# Two helices against a helical target: a walk through paired mutations

The surface covered here is a long helical face with a greasy middle. Aromatic and leucine side chains form its core, and lysines and arginines dot its edges. The target is a WXG100 family type VII secretion target from Bacillales, and the binder is a 79-residue minibinder that lays two helices and a short tail across that face. Both the structures and the verdicts below come from computer predictions of the complex, not from experiments.

Target sequence: MMDDKKISQYLNDIQNLSAAESELDTFIGSLREAQLKYRDSIEQLYSWKAGEAKERASQWSADFFLELSKKIHRLEDKRYDIIQTRKRLDSLMRAEINSGPKW

Starting design: SSAMEQAIQNMKSLLEELEEMEEDGEGMSEEEKEKLKKAKDKLLDALIELMPTVKDIDETLASLDGKLDYNSGFKKGKQ

Backbone model:
Amino acid sequence: MMDDKKISQYLNDIQNLSAAESELDTFIGSLREAQLKYRDSIEQLYSWKAGEAKERASQWSADFFLELSKKIHRLEDKRYDIIQTRKRLDSLMRAEINSGPKW
Amino acid sequence: SSAMEQAIQNMKSLLEELEEMEEDGEGMSEEEKEKLKKAKDKLLDALIELMPTVKDIDETLASLDGKLDYNSGFKKGKQ
């Protein structure tokens, strides 16, 4: 009854953000799973001969783990932003539904 | 992305070093060679799984920024 085009646009934008959130959750989950496999492979590496190779592997693995963790944190920050934007759009849509003249 | 590319190159260099140690073999028992092979194979498997996903991170961040920017007009409209 109210501005149906405006409400439909809010609903479409909310649905698009929900799809992006779902895809991002899957992507972050895949990265975390791969990061755990990487950690396990490095721990296997430490189980063999000590020395310069182990120390170099430890340093390089820490660097890679740190850089990957930074990227994962940025993705998690974007996930939060998507959720907050969806909530704001939901609030705007509810305000639009409630603002129309009754009579 | 440059820092992540350098980290990837460091891991590739580690794999090359492990392969050189495996090929040299001098002074290593058969048990040590088997442990080295297992460690190398596990690291290689992990990197193969990670590489496509890691290469996509920056592209994914850019796509998400585009979706958030598109909806920024709603944020300004909220003001």

In the starting model, helix 1 of the binder sets M4, A7, M11 and L14 against the target's F64 and W60. Helix 2 runs L43, A46 and L50 past the target's Y38, then I57 and L61 toward its L75. Acidic binder residues pair with basic target ones: E17 with R56, E49 with K37, D58 with K71 and D65 with K78. Each step below makes two mutations in the best design so far.

1. What happens when helix 1 takes L14D and helix 2 takes D56F? The pair is predicted to bind much worse, so the starting design stays the best so far. L14 had packed against the target's A57 and W60, and D56 against its F27. The new model is too uncertain to show what replaces those contacts. A likely reason is that a charged aspartate is a poor partner for W60, though the step doesn't separate the two mutations.

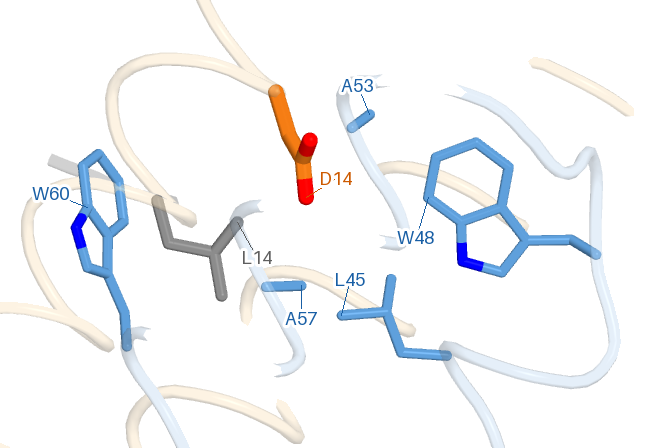
L14D, with the variant laid onto the earlier design's pose, near the target's A57 and W60; the old side chain is gray, the new one orange and the target's residues blue. Dashes in these pictures mark polar contacts in a single prediction; the text counts only contacts that most of the models share.

2. Can helix 2 take K42R and A46L together? Predicted binding is weaker, and neither mutation is kept. K42 had packed on the target's S41 and Q44; R42 hydrogen-bonds to S41 but no longer packs on Q44. L46 keeps Y38 and adds K37. Elsewhere, the binder's M11 loses W60 and its L50 loses A34. Perhaps the larger leucine disturbs its neighbors, costing more than it adds.

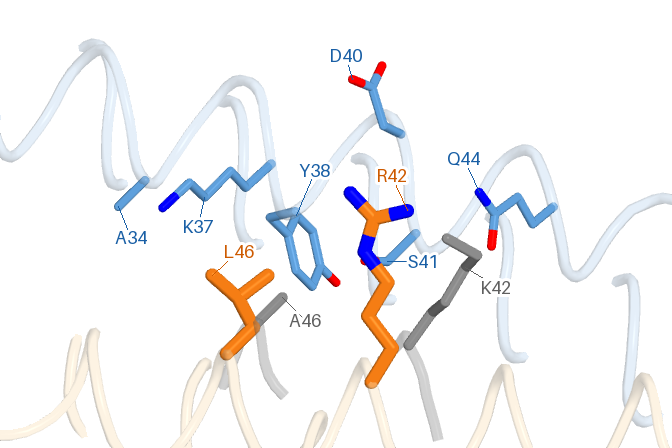
K42R and A46L beside the target's K37, Y38, S41 and Q44.

3. How does the interface respond to A7V on helix 1 and A39Q on helix 2? The predicted effect is negative, and the best design so far is unchanged. V7 still packs on the target's F64, as A7 did. A39 had packed on L45, whereas Q39 makes only slight contact with Q44, S47 and W48. Contacts from the binder's K42, A46 and K67 also disappear. Polar glutamine is probably a weaker match for greasy L45.

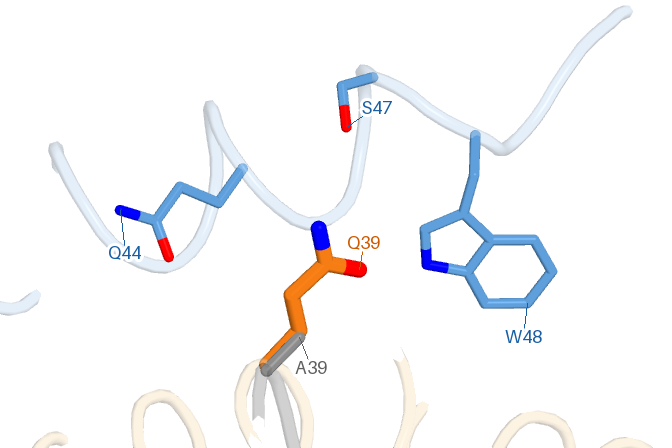
A39Q, with the old binder laid onto the new pose, near the target's Q44, S47 and W48.

4. Would N10Y on helix 1 and D58E on helix 2 suit the target? The pair is predicted to be very harmful, and it is dropped. N10 had packed on the target's W60, while D58 had formed a salt bridge with K71. No reliable arrangement emerges for either new side chain. Glutamate keeps the negative charge, so charge alone doesn't explain the result; the added size of both side chains may matter.

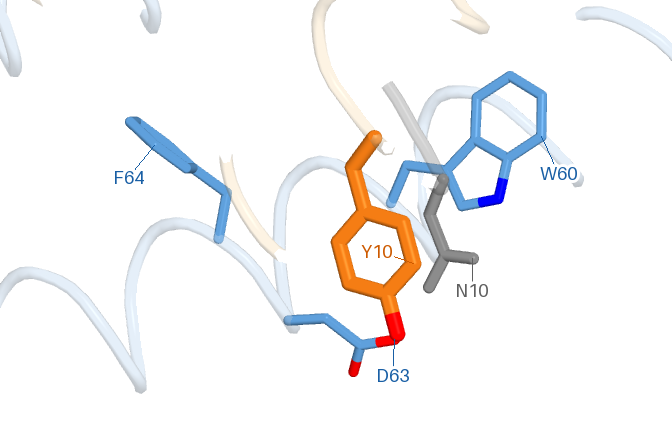
N10Y beside the target's W60, D63 and F64.

5. What if two acidic residues lose their charge, through E17Q on helix 1 and D58L on helix 2? Predicted binding is much weaker, and both acids stay. E17 had paired with the target's R56 and D58 with its K71. The model can't place the replacements with confidence, but neither glutamine nor leucine carries the negative charge those salt bridges need. That loss is the likeliest reason.

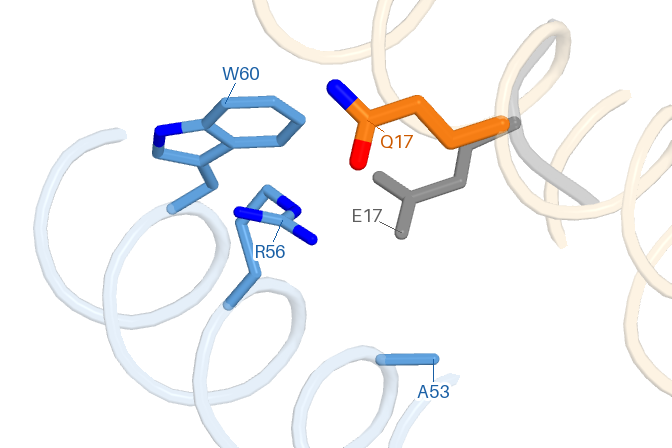
E17Q, with the variant laid onto the earlier design's pose, near the target's R56 and W60.

6. Does A7V fare differently beside K75F, a mutation in the tail? This pair too is predicted to bind worse, and the best design so far stands. A7 had packed on the target's F64, while K75 had no lasting contact to lose. The modelled pose is now too unsure to read. Valine's extra bulk may be unwelcome at position 7, but a new aromatic in the tail could equally be responsible.

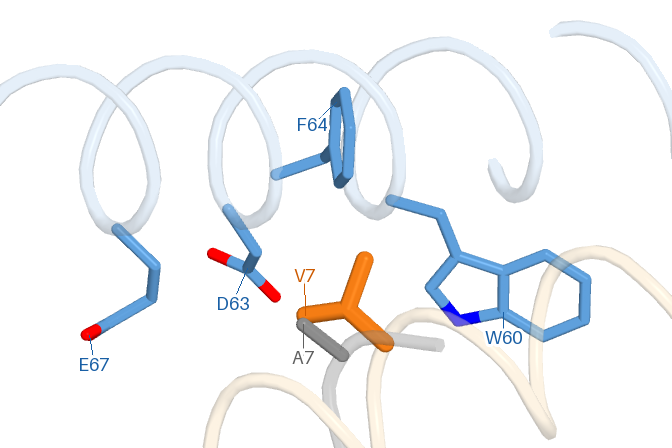
A7V beside the target's F64 and E67.

7. And if position 7 shrinks instead, with A7G on helix 1 and K78I in the tail? The pair is predicted to be harmless but no real gain, so it isn't carried forward. G7 only grazes the target's F64, where A7 had packed, and position 78 has no steady contact before or after. The binder's S13 loses W60 and its L43 trades Y38 for S41, while E49 gains A34. These small gains and losses may simply balance.

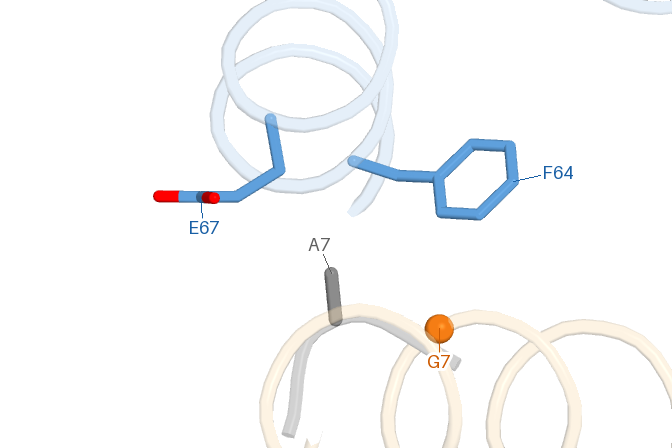
A7G beside the target's F64 and E67.

8. Can two leucines on helix 2 become aromatic, as L43F and L61F? Predicted binding is far weaker, and both leucines remain. L43 had packed on the target's Y38 and I42, and L61 on R74, L75 and K78. The new rings have no dependable placement. Both sites already held greasy side chains, so the change is mainly one of size and shape, and phenylalanine may be too bulky for one or both.

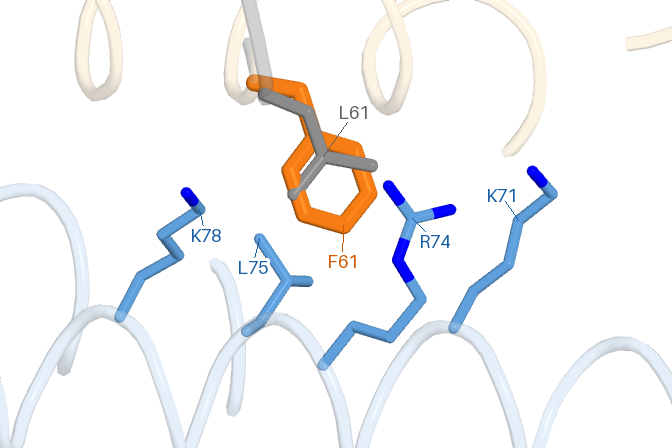
L61F beside the target's R74, L75 and K78.

9. What do A3F, near the start of helix 1, and N71S, in the tail, do together? The pair is predicted to be harmful, and the best design so far stays put. F3 packs on the target's E67 just as A3 did. N71 had packed on L89, but S71 makes only faint contact with D13 and L17. The whole pose shifts, and the binder's S13 leaves W60. Smaller serine may simply give the tail less to hold on with.

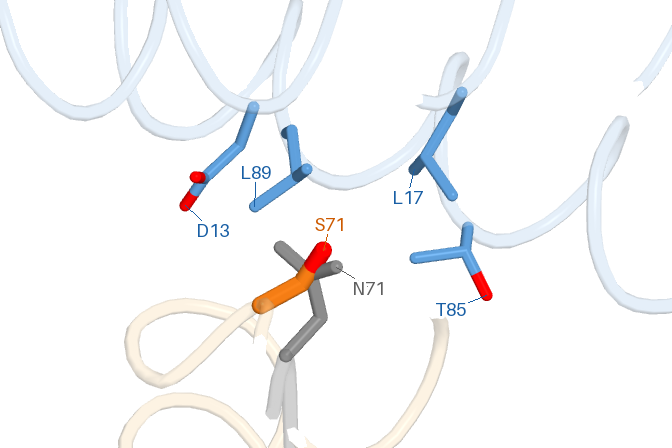
N71S beside the target's D13, L17 and L89.

10. How about gentler changes at two familiar positions, L61I on helix 2 and N71T in the tail? Now the pair is predicted to bind better, and it becomes the best design so far. I61 keeps the target's R74, L75 and K78, and T71 keeps L89. The binder's L47 gains F64 and its L50 gains L68, although T53 loses F27 and L31, and K67 loses A20. These mixed contacts don't fully explain the gain or say which mutation drives it.

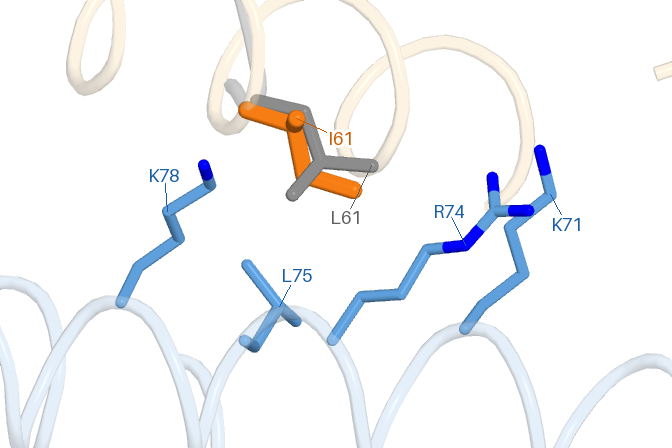
L61I beside the target's R74, L75 and K78.

11. Will helix 1 accept M4R while helix 2 takes E49Y? The predicted effect is strongly negative, and neither is kept. M4 had packed on the target's F64, E67, L68 and K71, and E49 on A34. No trustworthy contacts can be read for the new pair. Arginine brings a positive charge to a site lined partly by greasy F64 and L68 and close to K71, which may be the trouble.

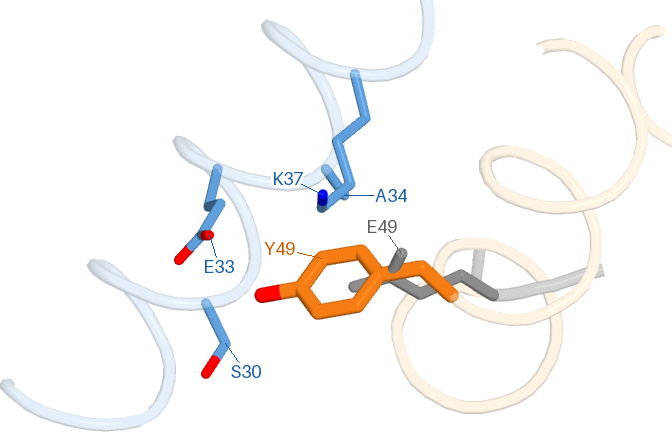
E49Y beside the target's A34 and K37.

12. What follows from K35V and L50R, both on helix 2? They are predicted to bind much worse, and the best design so far is unchanged. K35 had packed on the target's W48. L50 had sat against A34, Y38, F64 and L68, a largely greasy setting. The new model settles on no clear arrangement. A charged arginine is probably a poor fit at position 50, though K35V can't be cleared.

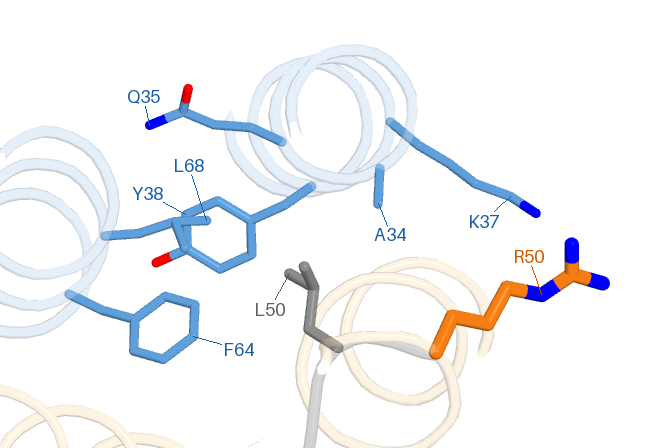
L50R, with the variant laid onto the earlier design's pose, near the target's A34, Y38, F64 and L68.

13. Can S13V on helix 1 and S72P in the tail work as a pair? Predicted binding is stronger, and both are carried forward. V13 packs on the target's W60, as S13 did, while P72 packs on L89, where S72 had no steady contact. The binder's A39 also gains Q44, and its F74 gains D81. Greasier side chains at both positions plausibly suit W60 and L89, but the step doesn't apportion the gain.

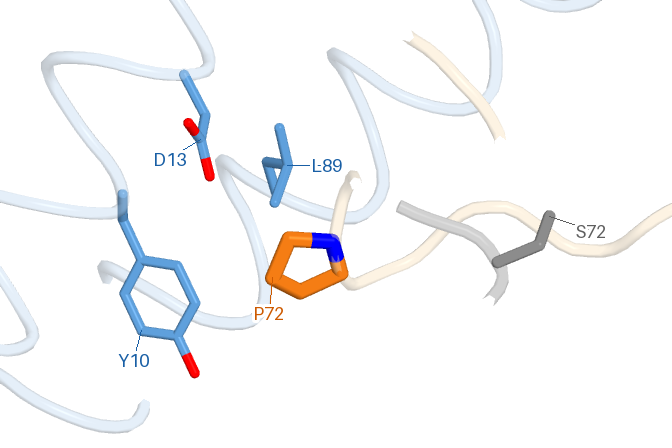
S72P, with the old binder laid onto the new pose, near the target's Y10, D13 and L89.

14. If aspartate is swapped for a greasy ring at position 14, what do L14F on helix 1 and K42R on helix 2 do? Predicted binding is much weaker, and the pair is rejected. F14 keeps the target's A57 and W60 and even adds L45. R42 hydrogen-bonds to S41 through its own backbone but loses Q44. Around them, the binder's M11 leaves F64, V13 leaves W60 and M21 leaves W48. The larger ring may push its neighbors out of place.

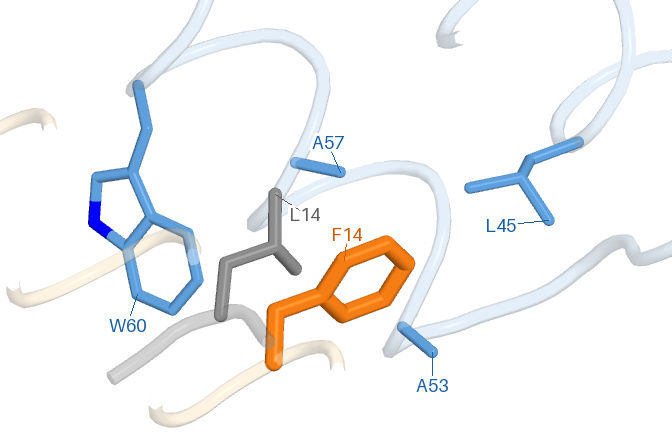
L14F beside the target's L45, A57 and W60.

15. What do A3R on helix 1 and T53F on helix 2 bring? The pair is predicted to be helpful, and it becomes the best design so far. A3 had only grazed the target's E67; R3 packs on it, though it also sits near the like-charged K70. T53 had packed on L31 alone, while F53 reaches F27, S30 and L31. A large aromatic side chain plausibly suits this greasy spot, but R3 may share the credit.

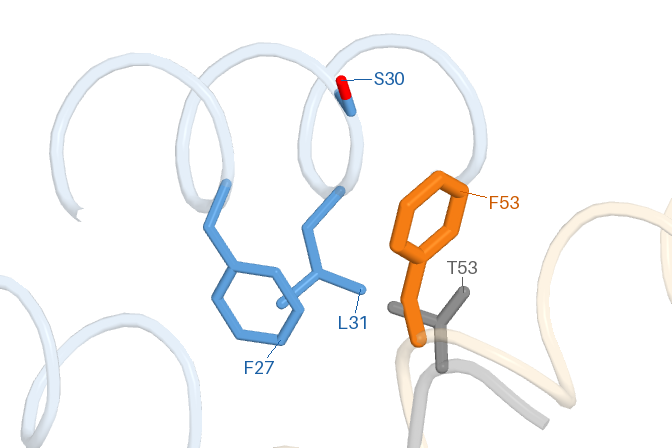
T53F beside the target's F27, S30 and L31.

16. Does K35R on helix 2, with K75I in the tail, change anything? Predicted binding is essentially level, so the previous best stands. K35 had packed on the target's W48, but R35 merely brushes S47. I75 gains R88. The binder's L18 and M21 pick up W48, while M28 loses it and K42 loses its hydrogen bond to Q44. Gains and losses appear to offset each other.

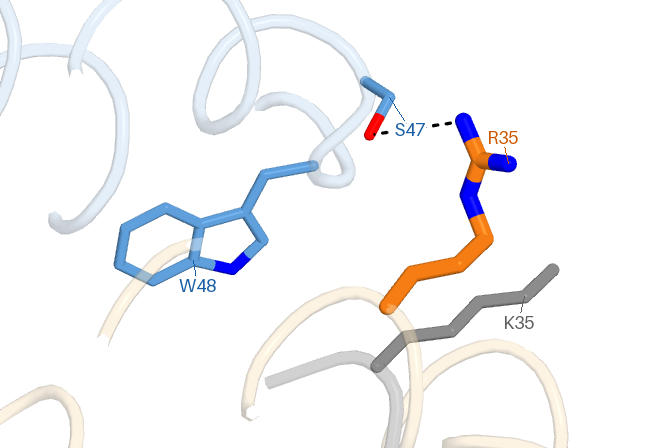
K35R beside the target's S47 and W48.

The overall best is therefore the design from step 15, carrying A3R, S13V, T53F, L61I, N71T and S72P. It is predicted to bind much better than the starting design.

Final design: SSRMEQAIQNMKVLLEELEEMEEDGEGMSEEEKEKLKKAKDKLLDALIELMPFVKDIDETIASLDGKLDYTPGFKKGKQ

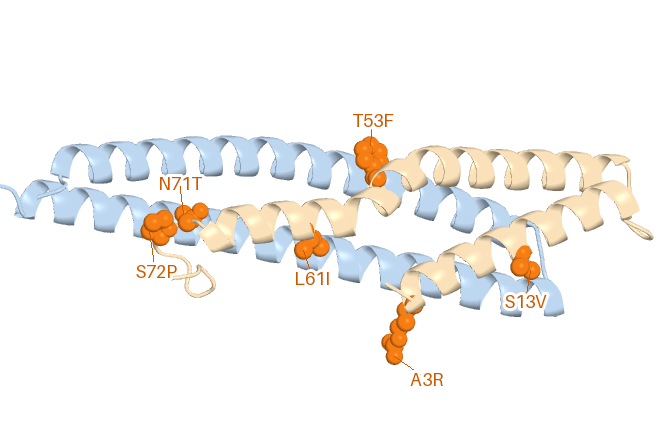
The whole final complex, with the target in pale blue, the binder in pale orange and the side chains that differ from the start as orange spheres.

What does this target want from a binder? The predictions favor a greasy stripe along both helices. On helix 1, M4, M11, V13 and L14 meet the target's F64 and W60. On helix 2, L43, L47 and L50 line its Y38 and F64, while F53, I57 and I61 continue past F27 and L31 to L75.

Size seems to matter as much as greasiness. Position 14 favors leucine over both aspartate and phenylalanine, and position 7 favors something small, with valine in two losing pairs and glycine in a neutral one. Position 53 appears to welcome a large aromatic, and position 61 isoleucine rather than phenylalanine. In the tail, threonine at 71 and proline at 72 look suitable near L89.

At the edges, the predictions favor acids facing the target's bases: E17 toward R56, E49 toward K37, D58 toward K71 and D65 toward K78. Position 58 looks exacting, since glutamate and leucine both appear in strongly losing pairs. What to avoid is charge in the greasy stripe, as with L14D, M4R and L50R, and extra bulk where the fit is already close. Because every step changed two residues, these remain leanings, best checked one mutation at a time.